Redesigning an antibody Fv against a DUF2158 protein

The target was a DUF2158 domain-containing protein from Pseudomonadota, possibly a single domain of it: MGIAMPTKAQTATENSSTDLPEHFTARIDGKVQHRVGDGPLEDLPIGQEVQVDVAIASMVVSWRSEGQPITTTLAREEFLLYVDDGSITILS

The starting binder was an antibody Fv, a pair of heavy and light variable domains: VH: QVQLQESGPGLVKPSQTLSLTCSFSGFSLSDPDVVLGWIRQPSGKGLEWLAHIFYDDEKSYNPSLKSRLTISKDTSKNQVSLKITSVTAADTAVYFCARFDALEFPVESWGQGTLVTVSS VL: DIQMTQSTSSLSASVGDRVTITCRASQSVKLLLNWYQQKPGKAVKLLIYWANRLQSGVPSRFSGSGSGTDYTLTISSLQQEDFATYFCQQSFSLPITFGQGTKLEIK

Folding the sequences together gives this model.
Amino acid sequence: MGIAMPTKAQTATENSSTDLPEHFTARIDGKVQHRVGDGPLEDLPIGQEVQVDVAIASMVVSWRSEGQPITTTLAREEFLLYVDDGSITILS
Amino acid sequence: QVQLQESGPGLVKPSQTLSLTCSFSGFSLSDPDVVLGWIRQPSGKGLEWLAHIFYDDEKSYNPSLKSRLTISKDTSKNQVSLKITSVTAADTAVYFCARFDALEFPVESWGQGTLVTVSS
Amino acid sequence: DIQMTQSTSSLSASVGDRVTITCRASQSVKLLLNWYQQKPGKAVKLLIYWANRLQSGVPSRFSGSGSGTDYTLTISSLQQEDFATYFCQQSFSLPITFGQGTKLEIK
């Protein structure tokens, strides 16, 4: 449970009306971090195109690295902060 | 140590309102990582999610119960409550208070459950 | 709504057996799949979350696997205390839904 997650109340963009499709693609353009299990925070590869699927309160982010499928989750509010600061660019 | 304890009426007559309270300890409703809610289990049947509430009062309800459900919290008393209006025998179940993780939504902690019987 | 199906409602086994319980979703739940243990008179206990992550305090004989629509819970060497009912649950989309349960009984 050592995931360092932003809270729903901590983002300046939390009240903005952003209509995201349930499934879309995005690109990592800045420092975006995730935690694999109980491990350390790791950066997503800059330049990586990813598939995003919207879940209850999170975004399921997936891509392939050297032929291996990688899947992780980001809190919805955290994802939107990354979009707002340009670290994630929505493509679809 | 996280603890969740349900209290309820035990017996409710048809058409009345069922009221449940969950008292908890070991965490705060102000914690953005905490989601509290309710799950029920009719005798010999599966589990049914009813509702949940976030620290900022955002709420979700099972659409199959239409608008008969109301979830609310009292941060000062460390309590979350559920009301179900216009009850019938189909609402007879064990009712569980549940703490969900706010990211991936497993139910991390369950109360012991409280039986509510709807009968004339 | 995503339906969760546990095709086996009851399963008999002996202490020491390897037991596999399956859960199928009506559509992909993207690894947002959790497993629970329920015993009469006890609080329900989370075993596995995110398909394959072991909850703190759960013995390592429990493991989860699967992806997409098909998931399994495995108990590698069954112990006396493992006789219980096991439920899967998806947390990908609302409404949150559970499998019907698989009761694991003493053979």

The site lay mainly on the target's strands and an adjoining loop. That loop offered the hydrophobic Ala55, Ile56 and Ala57, flanked by the acidic Asp53 on one side and Ser58 and Val60 on the other. A threonine-rich strand ran from Thr71 to Ala75, while Lys8 and Gly37 supplied further contacts.

Binder residues are marked heavy or light, and unmarked residues belong to the target. Numbering is sequential along each chain and follows no antibody scheme. Every structure and binding effect described here was computed, and nothing was measured. Each trial made substitutions in the best design so far, called the reference, and was compared with it.

Trial 1. Heavy p.Tyr55Val and heavy p.Phe105Tyr changed two aromatic residues of the starting design, which rested against Lys8 and Ile56 respectively. The pair came out behind in the prediction and was dropped. The valine had no lasting contact with the target, while the new tyrosine still lay against Ile56. Either the valine or the extra hydroxyl near a hydrophobic side chain could have been responsible.

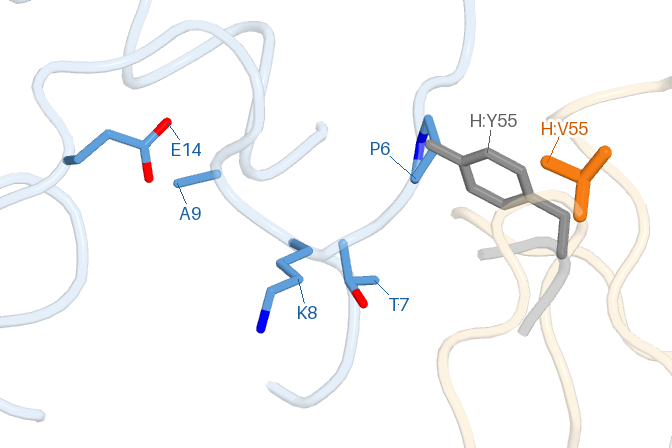
Heavy p.Tyr55Val is shown near target Pro6, Thr7 and Lys8, with the old side chain in gray, the new one in orange and target residues in blue. Each close-up shows one of several predicted models, with close polar atoms joined by dashes; the text goes by what most predictions agree on, which may be fewer bonds.

Trial 2. Heavy p.Glu104His replaced a hydrogen-bond partner of Thr73, and light p.Ser93Tyr enlarged a residue that only grazed Ile56. Predicted affinity decreased sharply. The histidine leaned on Thr73 without the hydrogen bond, the tyrosine formed one with Glu22, and the binder shifted on the target. The original arrangement may have been unable to accommodate one or both rings.

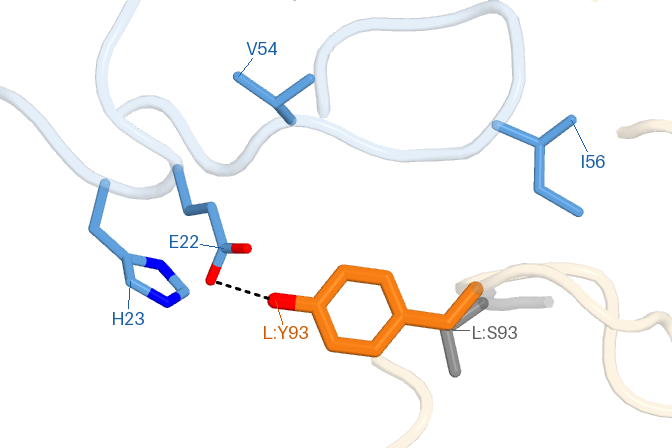
Light p.Ser93Tyr is shown with target Glu22, His23, Val54 and Ile56.

Trial 3. Heavy p.Glu108Lys reversed the charge of a CDR-H3 residue that had no persistent contact with the target. The substitution was predicted to be tolerated, with essentially no change, and the reference stayed as it was. The lysine found no partner either, which probably explains why its charge mattered so little.

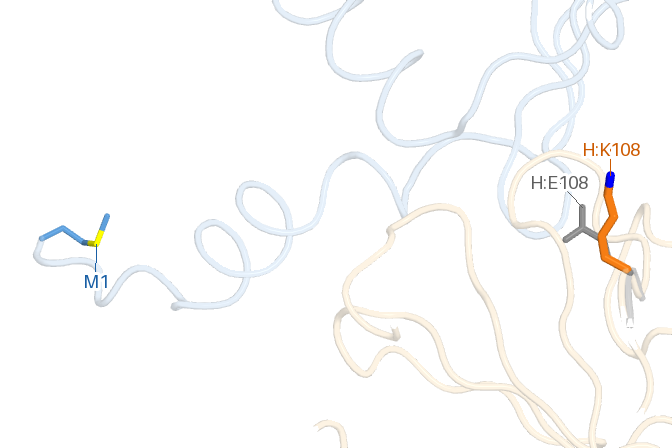
Heavy p.Glu108Lys is shown with target Met1.

Trial 4. Light p.Phe92Tyr added a hydroxyl to a CDR-L3 residue that lay against Asp53 and Ala55 and shared a backbone-to-backbone hydrogen bond with Ile56. Predicted affinity increased, and this design became the reference. The tyrosine kept the same contacts, so they do not explain the gain. One possibility is that a ring with a polar tip better suited the border between an alanine and an aspartate.

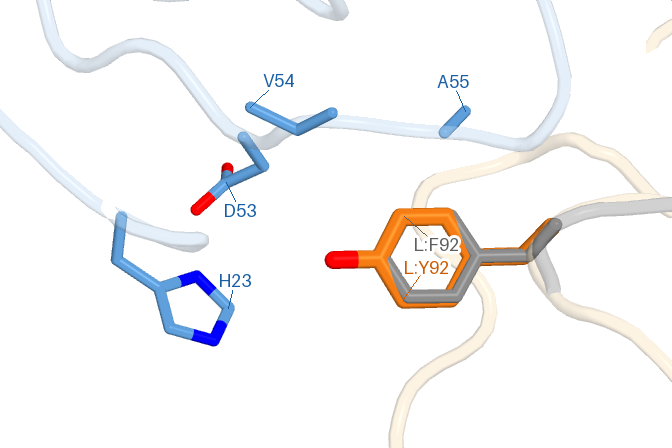
Light p.Phe92Tyr appears with target His23, Asp53, Val54 and Ala55.

Trial 5. Heavy p.Leu103Ile altered a CDR-H3 residue that touched Ala75 and hydrogen-bonded to Ser58 through its backbone. Alongside it, light p.Lys30Ser shortened a CDR-L1 residue that lay across Val60 and formed a salt bridge with Asp53. Together they were predicted to weaken binding. The isoleucine kept Ala75 but lost the hydrogen bond, and the serine kept only Val60. Leaving Asp53 without its positive partner was a likely cost, although the two effects were not separated.

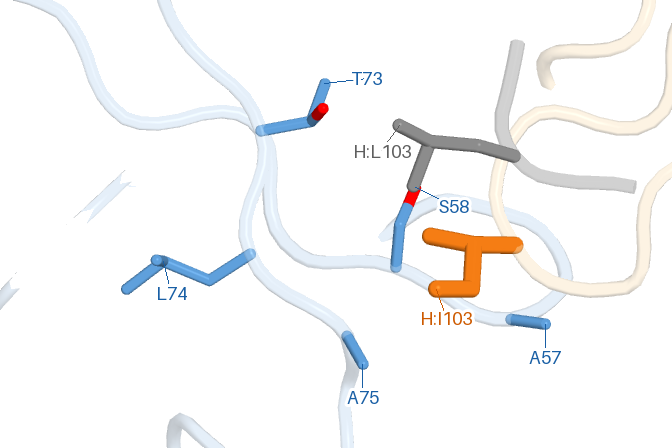
Heavy p.Leu103Ile is drawn with target Ser58, Thr73, Leu74 and Ala75.

Trial 6. Heavy p.Glu104Asn and light p.Trp50His both faced the threonine-rich strand, where the glutamate hydrogen-bonded to Thr73 and the tryptophan covered Thr71, Thr72 and Thr73. Predicted affinity was about the same, and neither was kept. The asparagine hydrogen-bonded to Ser58 and Thr73, whereas the histidine merely brushed Thr71 and Thr73. Heavy Leu103 also traded its backbone bond to Ser58 for simple packing. The gains and losses may have roughly cancelled.

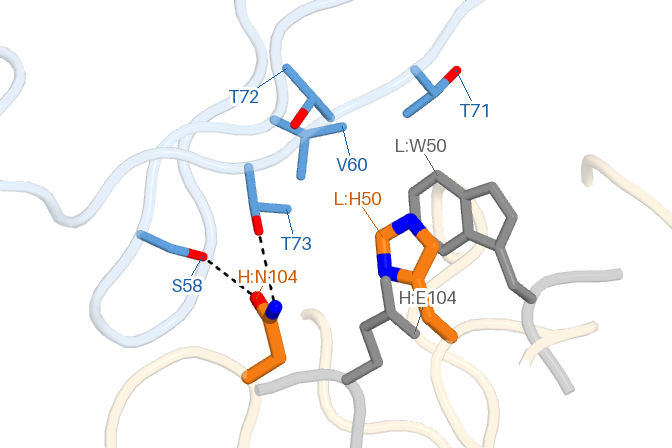
Heavy p.Glu104Asn and light p.Trp50His are shown with target Ser58, Val60 and Thr71 through Thr73.

Trial 7. Heavy p.Leu103Ala cut the side chain that rested on Ala75 down to a methyl group. This lone substitution was predicted to be severely damaging. The backbone hydrogen bond to Ser58 survived, but the Ala75 contact disappeared, and neighboring heavy Glu104 no longer pressed against Thr73. The position apparently needed enough hydrophobic bulk to reach the strand, and the backbone bond could not make up for its absence.

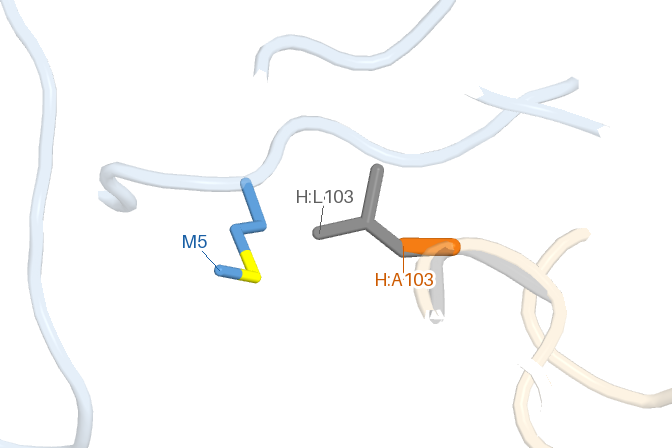
Heavy p.Leu103Ala is shown with target Met5, with the old binder laid onto the new pose.

Trial 8. Heavy p.Phe105Met replaced a ring that sat against Ile56 and Ala57 in the reference, and light p.Ser93Leu replaced the serine at the edge of Ile56. The design came out ahead in the prediction, and both substitutions were carried forward. The methionine held on to Ile56, and the leucine lightly touched Val54 and Ile56. A flexible chain may have fitted the loop better, or the leucine may have added hydrophobic cover, but the contacts gave no clear answer.

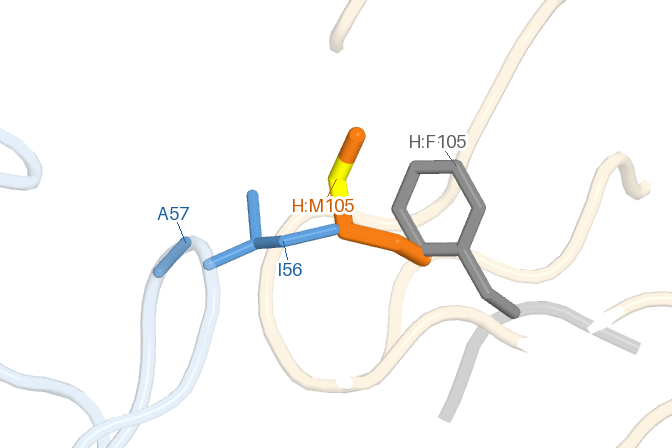
Heavy p.Phe105Met appears with target Ile56 and Ala57.

Trial 9. Light p.Leu32Ile and light p.Arg53Asn changed residues with only faint contacts, the leucine with Ala55, Val60 and Thr73 and the arginine with Val36 and Gly37. Predicted affinity was much lower. The isoleucine still skimmed Ala55 and Val60, and the asparagine Gly37. Such small differences do not account for so large a drop, though a change in loop shape or the lost positive charge might have contributed.

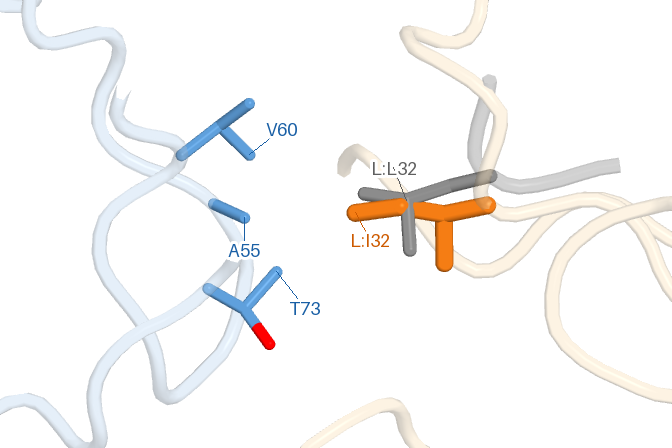
Light p.Leu32Ile is drawn with target Ala55, Val60 and Thr73.

Trial 10. Light p.Lys30Ser, at the lysine that met Asp53 and Val60, was combined with light p.Leu94Val, at a leucine that rested on Ile56. This design fell far behind in the prediction. The serine still reached Val60 and the valine still reached Ile56, but the salt bridge and packing with Asp53 were gone. That loss, shared with trial 5, was the most visible explanation, although the shorter valine may have added to it.

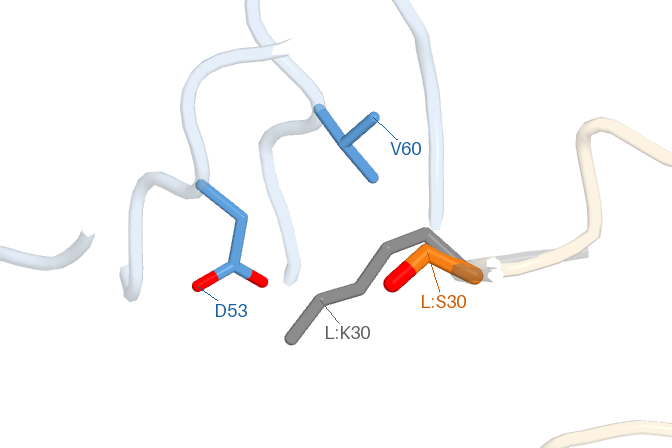
Light p.Lys30Ser is shown with target Asp53 and Val60.

Trial 11. Light p.Lys30Glu reversed the charge facing Asp53, while light p.Trp50Gln replaced the ring spanning Thr71 to Thr73. The pair was predicted to weaken binding greatly. The binder could not be placed reliably on the target, so no new contacts could be read. Repulsion between two carboxylates, together with the removal of a broad packing surface, was a plausible cause.

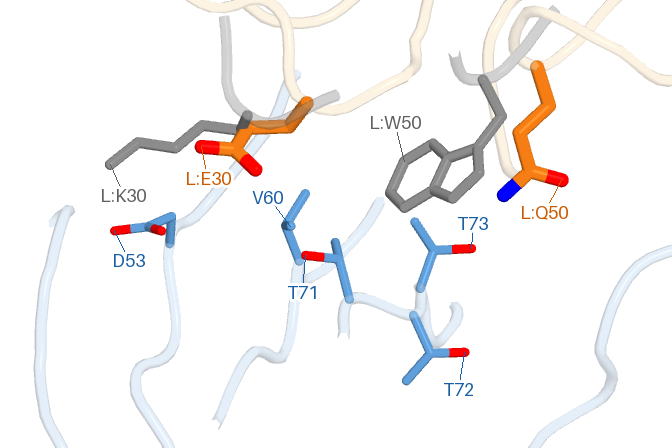
Light p.Lys30Glu and light p.Trp50Gln appear with target Asp53, Val60 and Thr71 through Thr73.

Trial 12. Heavy p.Tyr55Val changed a tyrosine that by now lay against Pro6, and heavy p.Glu104Ser shortened the glutamate that touched and hydrogen-bonded to Thr73. Predicted affinity decreased steeply. Neither new residue kept a stable contact, and the binder moved on the target. Serine may have been too short to reach Thr73 as glutamate and asparagine had, though the valine's share of the loss remained unknown.

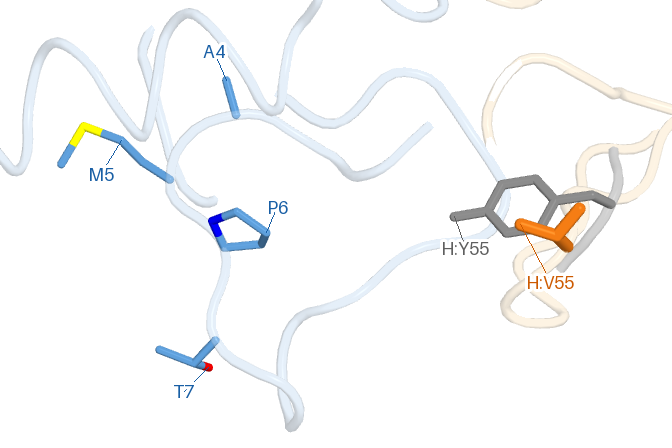
Heavy p.Tyr55Val is drawn with target Ala4, Met5, Pro6 and Thr7.

Trial 13. Light p.Tyr92Leu replaced the ring against Asp53 and Ala55, and light p.Leu94Phe put a ring where leucine had met Ile56. The combination was predicted to be highly damaging. No dependable binding arrangement emerged, leaving the new contacts unknown. Because both old residues engaged Ile56, one by its backbone and one by packing, moving bulk between them may have spoiled the fit of CDR-L3 around that residue.

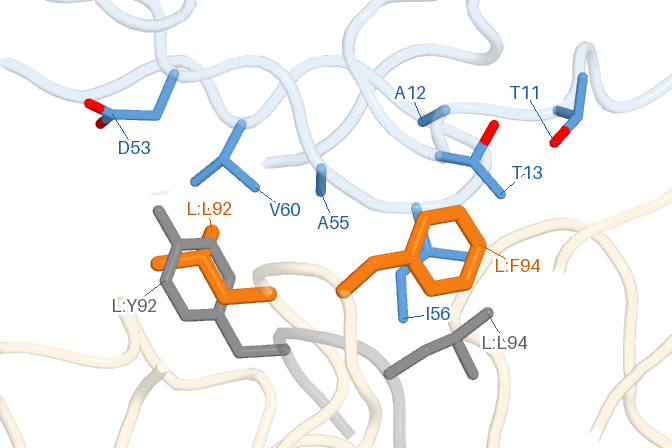
Light p.Tyr92Leu and light p.Leu94Phe are shown with target residues including Asp53, Ala55, Ile56 and Val60.

Trial 14. Light p.Leu31Lys placed a charged side chain where a CDR-L1 leucine had sat against Thr71. Predicted affinity was lower than that of the reference. The lysine made only glancing contact with Thr71. A compact, nonpolar leucine probably covered the threonine's methyl-bearing surface better than a lysine, whose tip prefers water.

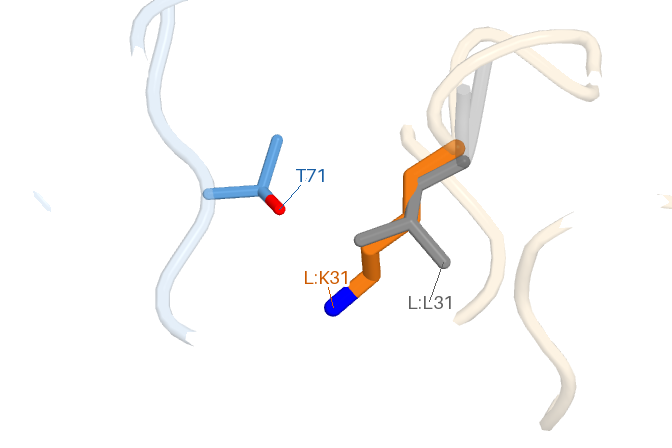
Light p.Leu31Lys appears with target Thr71.

Trial 15. Light p.Lys30Gln put a neutral amide in place of the lysine on Asp53 and Val60, and light p.Trp50His put a smaller ring in place of the tryptophan on Thr71 to Thr73. The design came out behind in the prediction. The glutamine only grazed its partners and the histidine had no consistent contact, although light Arg53 settled against Val36. That addition apparently did not repay the lost salt bridge and strand coverage.

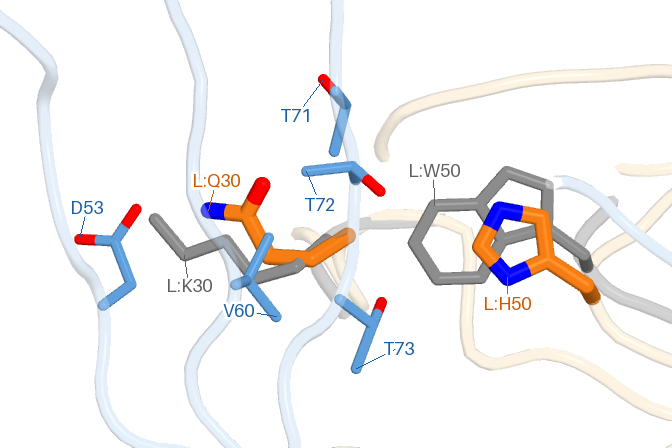
Light p.Lys30Gln and light p.Trp50His are drawn with target Asp53, Val60 and Thr71 through Thr73.

Trial 16. Light p.Lys30Thr and light p.Leu31Lys in effect moved the positive charge one place along CDR-L1, from the position facing Asp53 and Val60 to the one facing Thr71. A large decrease in predicted affinity followed. The threonine retained only Val60, and the new lysine had no regular partner. The drop exceeded that for light p.Leu31Lys alone, suggesting that the charge was useful specifically where it could reach Asp53.

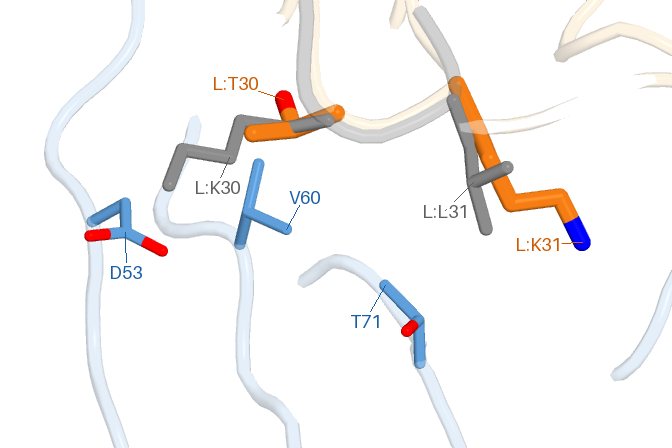
Light p.Lys30Thr and light p.Leu31Lys are shown with target Asp53, Val60 and Thr71.

Trial 17. Heavy p.Tyr55Asp replaced the ring on Pro6 with an acid. Heavy p.Leu103Val trimmed a leucine that now lay along Thr73, Leu74 and Ala75 and bonded to Ser58 through its backbone. The pair was predicted to strengthen binding, and the design became the reference. The aspartate had no enduring contact, the valine kept only Ala75, and heavy Met105 gained a contact with Ala57. The valine may have let CDR-H3 settle differently, or the added negative charge may have suited Lys8, but neither substitution was tested alone.

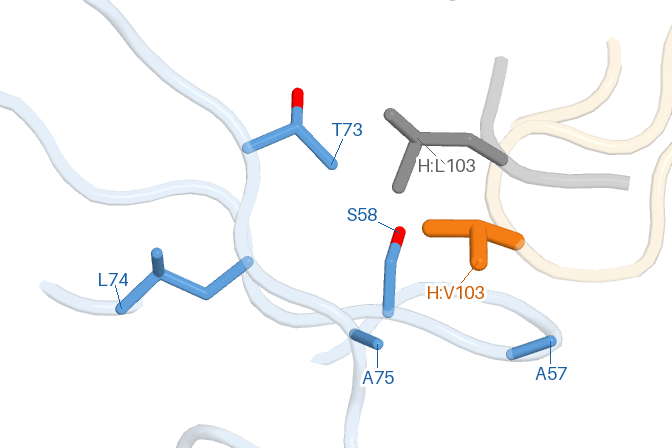
Heavy p.Leu103Val appears with target Ala57, Ser58, Thr73, Leu74 and Ala75.

The best design overall was the one from trial 17: VH: QVQLQESGPGLVKPSQTLSLTCSFSGFSLSDPDVVLGWIRQPSGKGLEWLAHIFDDDEKSYNPSLKSRLTISKDTSKNQVSLKITSVTAADTAVYFCARFDAVEMPVESWGQGTLVTVSS VL: DIQMTQSTSSLSASVGDRVTITCRASQSVKLLLNWYQQKPGKAVKLLIYWANRLQSGVPSRFSGSGSGTDYTLTISSLQQEDFATYFCQQSYLLPITFGQGTKLEIK

It carried heavy p.Tyr55Asp, heavy p.Leu103Val, heavy p.Phe105Met, light p.Phe92Tyr and light p.Ser93Leu. Its predicted affinity was much higher than that of the starting design, and its interface was modelled with confidence. In that model, heavy Asp56 formed a salt bridge with Lys8 and heavy Phe54 rested on Ala57. Thr73 was hydrogen-bonded to light Trp50, with heavy Glu104 lying against it.

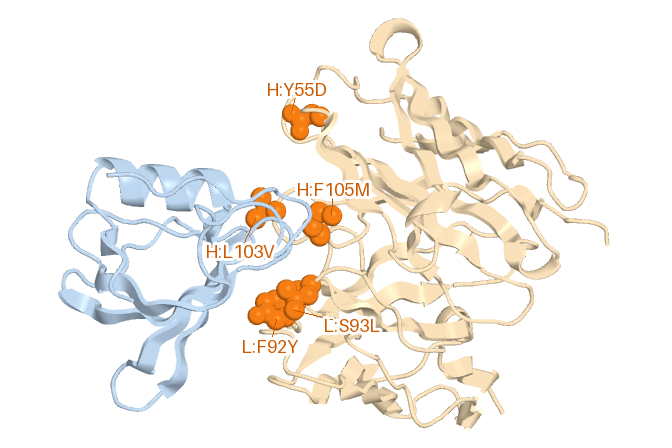
The whole final complex is shown with the target in pale blue, the binder in pale orange and the side chains that differ from the start as orange spheres.

For this target, the predictions favored a hydrophobic surround for Ile56, supplied by heavy Met105, light Leu94 and light Ile96, with light Leu93 close by. Light Tyr92 added a backbone hydrogen bond to Ile56 and a ring over Asp53 and Ala55, and it was the only improvement isolated by a single substitution. They also favored lysine at light position 30, opposite Asp53. Every design that replaced it fell behind in the prediction, although each carried a second substitution.

Along the threonine-rich strand, the predictions favored a nonpolar leucine at light position 31 and a medium-sized aliphatic side chain, valine or leucine, at heavy position 103 to reach Ala75. Heavy position 104 appeared to suit a polar residue able to hydrogen-bond to Thr73, and light position 50 a broad tryptophan ring. Histidine there was predicted to be tolerated only alongside heavy Asn104.

The clearest things to avoid, according to the predictions, were alanine at heavy position 103 and lysine at light position 31. Paired substitutions also argued against leaving Asp53 without its salt bridge, exchanging aromatic and aliphatic residues at light positions 92 and 94, and assuming that faint contacts made light Leu32 and light Arg53 free to change together.